Shaping a nanobody against a transcription-repair coupling factor

The target is the transcription-repair coupling factor from Chitinophagaceae, possibly a single domain of it: MELKNSFVHHVYFWLKNPESKEDLQKLVEGLQVLSVVKEIKAFHIGKPAPTNREVIDSSYAVSWLNVFETEEDERIYQSHPLHLKFIADYSMLWQKVIVYDSLQF

The starting nanobody, numbered sequentially along its chain: QVQLQESGGGLVQAGGSLRLSCAASAALDRNFLLGWYRQAPGKERAAAAAANYDGVTVAADSVKGRFTISRDNAKNTVYLQMNSLKPEDTAVYYCAASLFTGTYYLYWGQGTQVTVSS

Folding the sequences together gives this model.
Amino acid sequence: MELKNSFVHHVYFWLKNPESKEDLQKLVEGLQVLSVVKEIKAFHIGKPAPTNREVIDSSYAVSWLNVFETEEDERIYQSHPLHLKFIADYSMLWQKVIVYDSLQF
Amino acid sequence: QVQLQESGGGLVQAGGSLRLSCAASAALDRNFLLGWYRQAPGKERAAAAAANYDGVTVAADSVKGRFTISRDNAKNTVYLQMNSLKPEDTAVYYCAASLFTGTYYLYWGQGTQVTVSS
Repeated sequence: MELKNSFVHHVYFWLKNPESKEDLQKLVEGLQVLSVVKEIKAFHIGKPAPTNREVIDSSYAVSWLNVFETEEDERIYQSHPLHLKFIADYSMLWQKVIVYDSLQF
Repeated sequence: QVQLQESGGGLVQAGGSLRLSCAASAALDRNFLLGWYRQAPGKERAAAAAANYDGVTVAADSVKGRFTISRDNAKNTVYLQMNSLKPEDTAVYYCAASLFTGTYYLYWGQGTQVTVSS
């Protein structure tokens, strides 16, 4: 089944303390709260899968996948008070973030 | 490198007010989130309030209605107006600026003590 009329916003987080189960749990809980933003049509909160090939980067702690209907909906999400609060409350937990934004062909 | 300097802390009676200021050493990219964080004795540092460039603000539930954040983008300065202060508001208050530019950046001030006496 193909995602139609979609803007995909995919974020990978690396924790400052990658051994801390507490910090991991806090970040996941923060994302669960963030996930209620109505512009998000679908989401996935994930951990590295147990796959092993040279092309696979499994060094991240959390994968945050979002599907928006439009680029404008993603802009609304970016400025949403819940997104701002997520950054304010949880950004001290992560060391690095990489973002991949993509449009449907 | 961004340097942040807080001012305005001090000792105040319960029910009183303080205004904290934080000035950045250089013009900040419009994508910076500016905020005030606090750390009470024996507690983790937590966000009190934050504002984006366009003036969208958030505040912790514990300070809603009492604390107001504002930012002056022309002066690269963020303010925290603290009203109806309680002894529980006693903490070191830190100014913070965060930015995503392919690498996440988080800058902290040195902190300013706020003490609320009963």

Every structure and outcome here is a computed prediction, and none has been measured.

The first candidate carries S98I in the binder's CDR3, where the serine only grazes the target's Ile87. Does it do anything to predicted binding? Yes, it strengthens it greatly. Ile98 packs against Ile87, and the binder's Val56 picks up the target's Pro81. A larger, nonpolar side chain probably covers this hydrophobic spot as serine could not. S98I is carried forward.

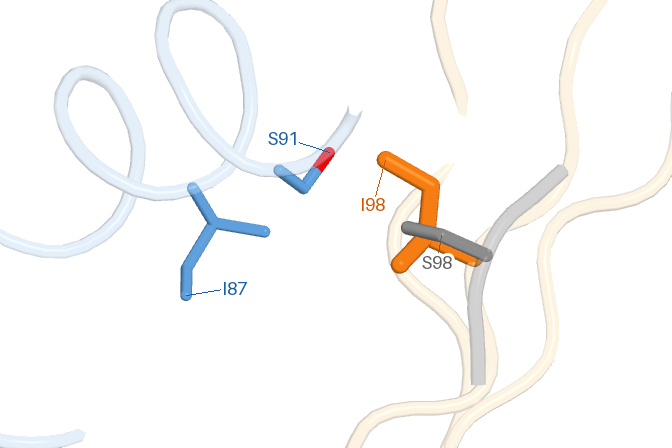
S98I beside the target's Ile87 and Ser91, with the old side chain gray, the new one orange and target residues blue. These views use one predicted model apiece and draw its polar contacts as dashes; the discussion ignores those that don't recur across predictions.

Suppose we keep only mutations predicted to improve on the best design so far. Does A59P qualify, replacing a CDR2 alanine that brushes the target's Lys85? It doesn't; predicted binding goes down. Pro59 finds no lasting contact, and its ring may suit the local backbone poorly.

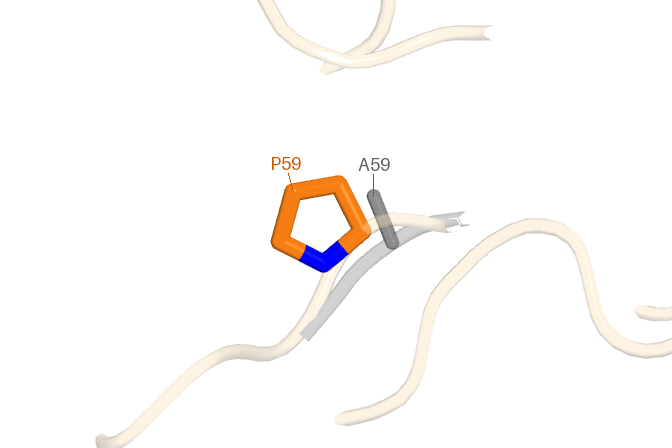
A59P, with no target residue near enough to draw.

Now take N52A with Y104L. The binder's Asn52, in CDR2, lightly touches the target's Ser79 and Leu84, while Tyr104, in CDR3, hydrogen-bonds to Ser91 and packs against it and Trp94. What is the verdict? Strongly detrimental, by prediction. Ala52 packs on Leu84. Leu104 keeps the packing and trades the Ser91 bond for a backbone bond with Gln95. The binder's Phe100 also reaches Trp94, and its Gly102 bonds to the backbone of Val97. These gains do not explain the loss, and we cannot separate the two mutations.

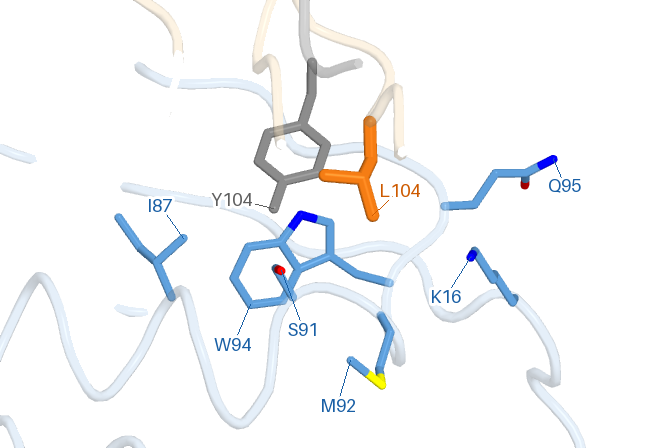
Y104L among the target's Ser91, Met92, Trp94 and Gln95.

How would you rate N52I with L106Y, which changes that same asparagine and a CDR3 leucine resting on the target's Met92? Most likely very harmful to predicted binding. No reliable bound arrangement emerges, so we have no new contacts to read, and either mutation could be responsible.

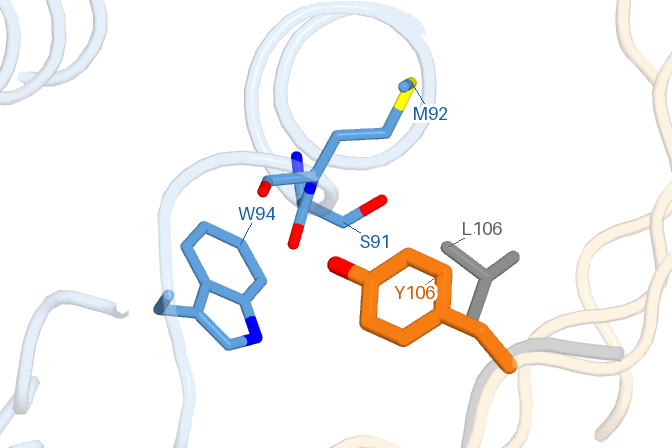
L106Y laid onto the earlier design's pose, near the target's Ser91, Met92 and Trp94.

The binder's Val56, in CDR2, lies against the target's Pro81 and Leu84. Does V56I change predicted binding at all? Not really, it's neutral. Ile56 holds Leu84 but lets go of Pro81, so the extra carbon seems to buy nothing. We keep valine.

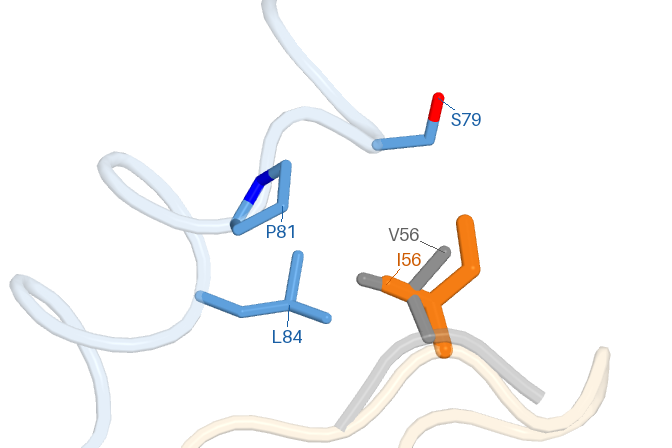
V56I beside the target's Ser79, Pro81 and Leu84.

Return to the binder's Ala59, at the fringe of the target's Lys85. Does A59L earn a place? It doesn't; predicted binding falls. Like proline, leucine makes no steady contact. This position appears to offer a larger side chain nothing to hold, though that alone does not explain the decline.

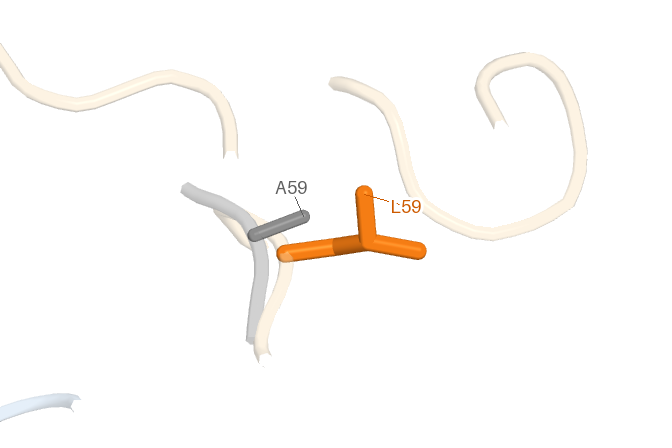
A59L, with no target residue within drawing range.

What is the verdict on N52T by itself, given the asparagine's faint contact with the target's Ser79 and Leu84? Very detrimental, in the prediction. Thr52 packs on Leu84, while the binder's Val56 loses Pro81. Perhaps asparagine helps shape CDR2, a job that a list of target contacts would miss.

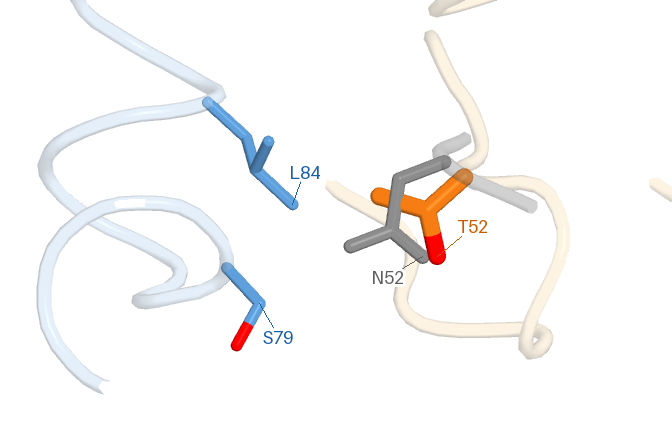
N52T near the target's Ser79 and Leu84.

The binder's Val58, also in CDR2, sits against the target's Pro81, Leu84 and Lys85. How would you rate V58W? Harmful to predicted binding, most likely. Tryptophan keeps those partners, and the binder's Val56 gains Ser79 while Tyr104 gains Lys16 and Met92. But the framework's Tyr37 and Trp108 both lose Met92. The bulky ring may shift how the whole nanobody sits.

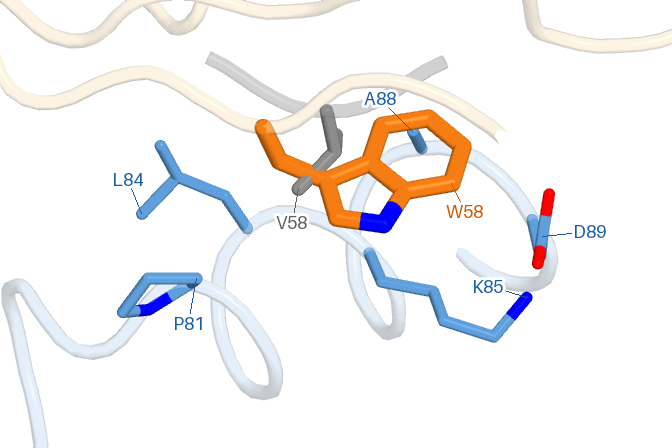
V58W among the target's Pro81, Leu84, Lys85 and Ala88.

Consider V56T with I98L, where the binder's valine covers the target's Pro81 and Leu84 and its isoleucine covers Ile87. Does the pair affect predicted binding? Yes, it weakens it. Thr56 retains both contacts, but Leu98 only skims Ile87 and Ser91. Leucine's different branching may fit less well, although a polar hydroxyl on the hydrophobic patch at position 56 could also cost something.

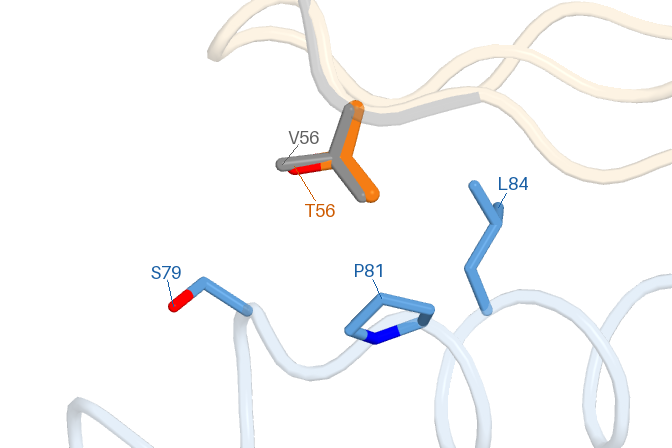
V56T beside the target's Ser79, Pro81 and Leu84.

Does N52L make the cut, putting a nonpolar residue of similar size where the binder's asparagine skims the target's Ser79 and Leu84? It doesn't; predicted binding drops sharply, and no dependable pose is found. Matching the size is apparently not enough, which suggests that the polar end of the side chain matters.

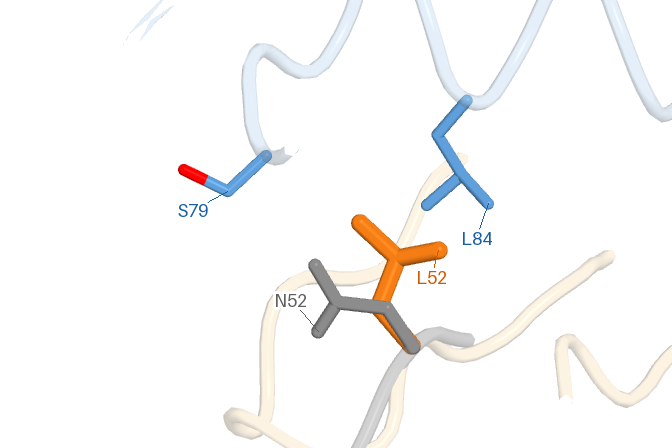
N52L superimposed on the earlier design's pose, near the target's Ser79 and Leu84.

Next come T57A and V58P, neighbors in CDR2. The threonine just reaches the target's Leu84, and the valine packs on Pro81, Leu84 and Lys85. Your verdict? Neutral for predicted binding. Yet the nanobody docks differently, with Ala57 on the target's Arg75 and Ile76, and Pro58 on Glu72 and Ile76. A tie in another pose says little about what the original site tolerates, and neither mutation is kept.

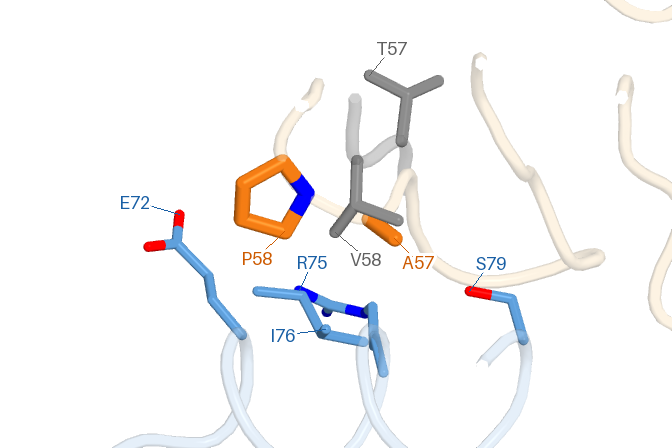
V58P and T57A, with the old binder laid onto the new pose, near the target's Glu72, Arg75 and Ile76.

The binder's Ala50, in CDR2, makes glancing contact with the target's Leu84 and Ala88. How does A50R rate? Most likely very harmful, as modelled. The complex has no trustworthy pose. A long, charged side chain probably cannot be accommodated against this nonpolar stretch of helix.

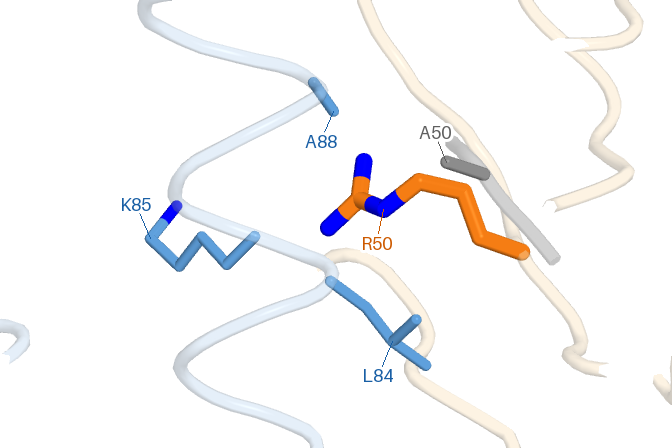
A50R beside the target's Leu84, Lys85 and Ala88.

Now pair L33V with F100L. The CDR1 leucine packs on the target's Leu84 and Ile87, and in the best design so far the CDR3 phenylalanine only brushes Gln78 and His83. Does predicted binding move? Yes, it strengthens. Val33 keeps both partners, and Leu100 joins it on Ile87. The binder's Gly102 forms a backbone bond with Val97, and Tyr104 gains Lys16 and a hydrogen bond to the backbone of Met92. The framework gives up packing from Tyr37 to Ala88 and from Trp108 to Met92. Smaller side chains may let CDR3 settle along the target's strand, but neither mutation can take the credit alone. Both are carried forward.

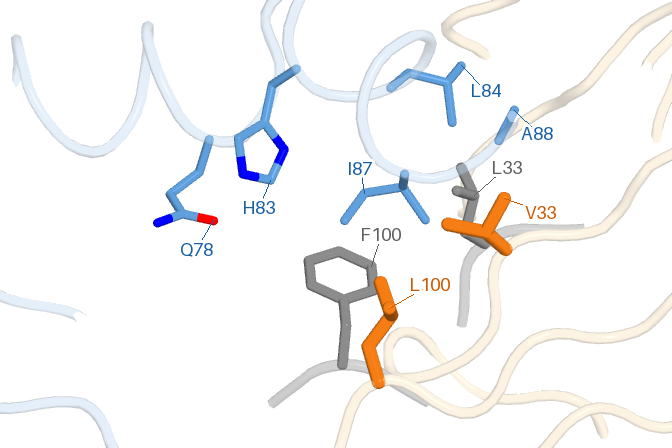
L33V and F100L near the target's Gln78, His83, Leu84 and Ile87.

The binder's Tyr104 now packs on the target's Lys16, Ser91, Met92, Trp94 and Gln95, and hydrogen-bonds to Ser91 and to the backbones of Met92 and Gln95. Does Y104S qualify as an improvement? It doesn't; predicted binding is flat. Ser104 keeps only the backbone bond to Gln95, while the binder's Leu106 moves onto Met92. The ring may matter less than its many contacts suggest, or Leu106 may compensate. Tyrosine stays.

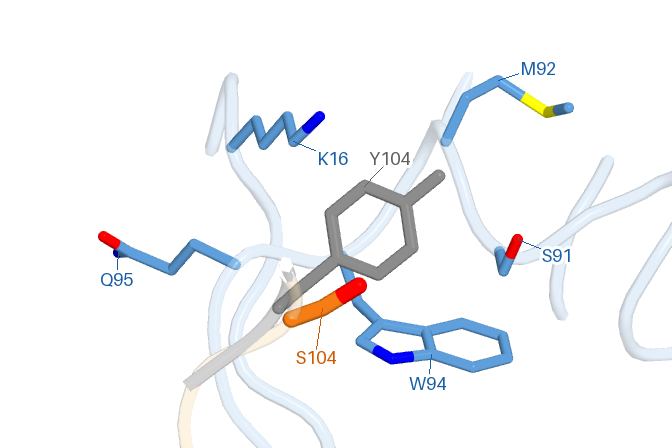
Y104S among the target's Lys16, Ser91, Met92, Trp94 and Gln95.

What is the verdict on I98P, at the binder position that packs on the target's Ile87? Severely detrimental, by prediction. Proline still contacts Ile87, and the binder's Tyr37 regains Ala88. However, Gly102 loses its backbone bond to Val97, and Tyr104 loses both its bond to Met92 and its packing there. Proline's constrained backbone probably bends the rest of CDR3 out of place.

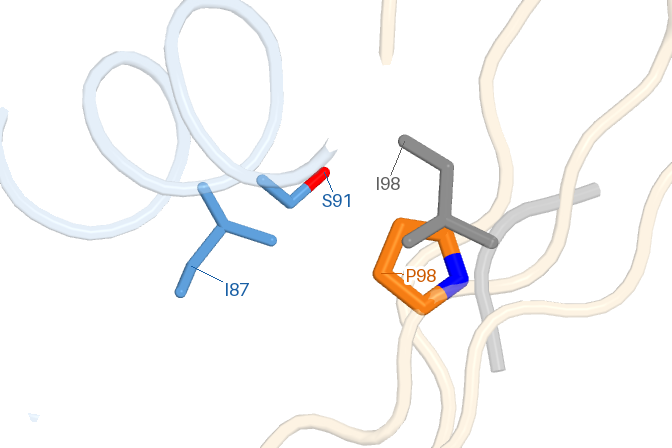
I98P beside the target's Ile87 and Ser91.

The binder's Asn52 at this point merely grazes the target's Leu84. How would you rate N52D? Beneficial to predicted binding, most likely. Asp52 grazes Leu84 just as lightly, so contacts do not account for the gain. Aspartate retains the short, flat, polar shape that alanine, isoleucine, threonine and leucine lack, and may support CDR2 in the same way; its charge could help too. N52D is carried forward.

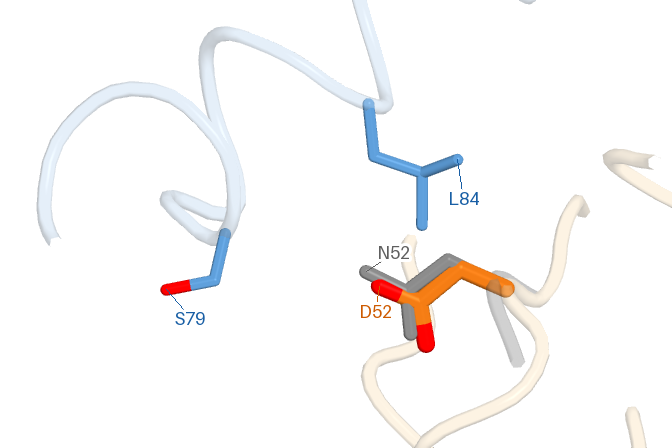
N52D near the target's Ser79 and Leu84.

Try T103E with Y104F in CDR3. The threonine lightly touches the target's Gln95 and Lys96, and the tyrosine has its broad network involving Lys16, Ser91, Met92, Trp94 and Gln95. Do they alter predicted binding? Yes, they weaken it. Glu103 makes no lasting contact, even with Lys96, and Phe104 is left packing on Ser91 and Trp94 without hydrogen bonds. The binder's Tyr37 gains Met92, but Gly102 loses Val97. Since serine was tolerated at 104, the lost backbone pairing may matter more than the missing hydroxyl, though neither mutation is isolated.

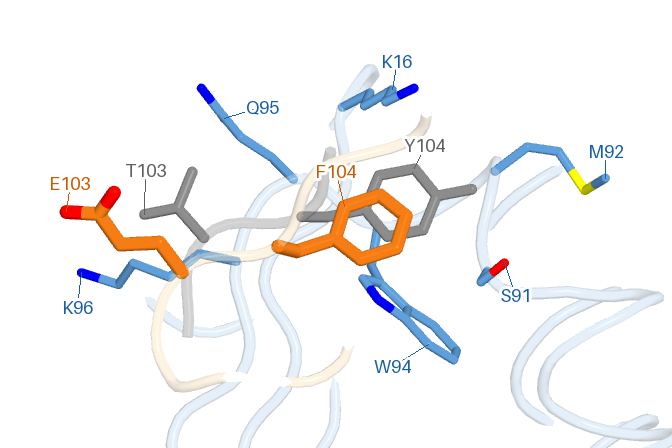
Y104F and T103E near the target's Ser91, Trp94, Gln95 and Lys96.

The binder's Thr101, in CDR3, scarcely reaches the target's Val97. Is T101G worth keeping? It isn't; predicted binding stays about level. Glycine makes the same faint contact, so the threonine side chain probably contributes little.

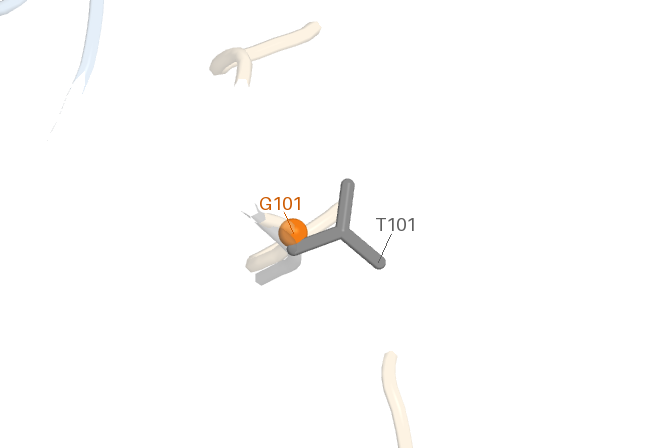
T101G, with no target residue close enough to show.

The best design overall carries L33V, N52D, S98I and F100L. It is predicted to bind far better than the start, with a confidently modelled interface: QVQLQESGGGLVQAGGSLRLSCAASAALDRNFVLGWYRQAPGKERAAAAAADYDGVTVAADSVKGRFTISRDNAKNTVYLQMNSLKPEDTAVYYCAAILLTGTYYLYWGQGTQVTVSS

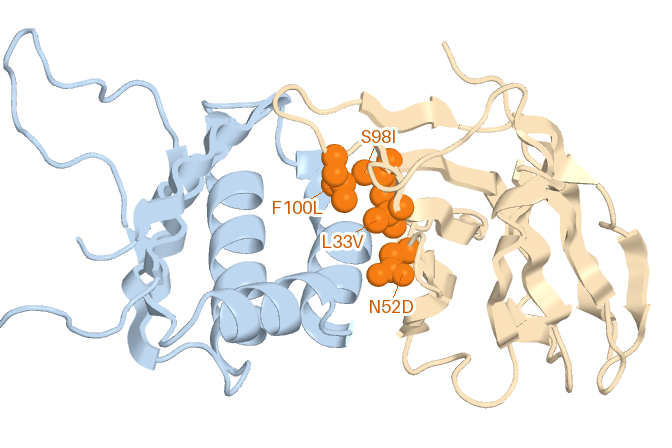
The final complex, with the target pale blue, the binder pale orange and the side chains that differ from the start as orange spheres.

So what does this target want? The predictions favor compact nonpolar side chains over its helix. The binder's Val33, Ile98 and Leu100 cover the target's Ile87, with isoleucine at 98 giving the clearest single gain. Val33, Ala50, Val56 and Val58 surround Leu84, and the last two also reach Pro81. From the framework, Ala47 packs on the target's Ala88 and Tyr37 hydrogen-bonds to its backbone.

They also favor a CDR3 that pairs backbone to backbone with the target's strand, Gly102 with Val97 and residue 104 with Gln95, although these bonds alone do not ensure a good outcome. Tyrosine at 104 adds broad contact around Ser91, Met92 and Trp94, but serine does about as well. At binder position 52 the preference is for aspartate, then asparagine, despite how little either touches.

The predictions argue against nonpolar residues or threonine at binder position 52, arginine at 50, tryptophan at 58, proline or leucine at 59, and proline at 98. Throughout, they favor side chains that fit the helix and appear to preserve the loops' shape over those that simply add contacts.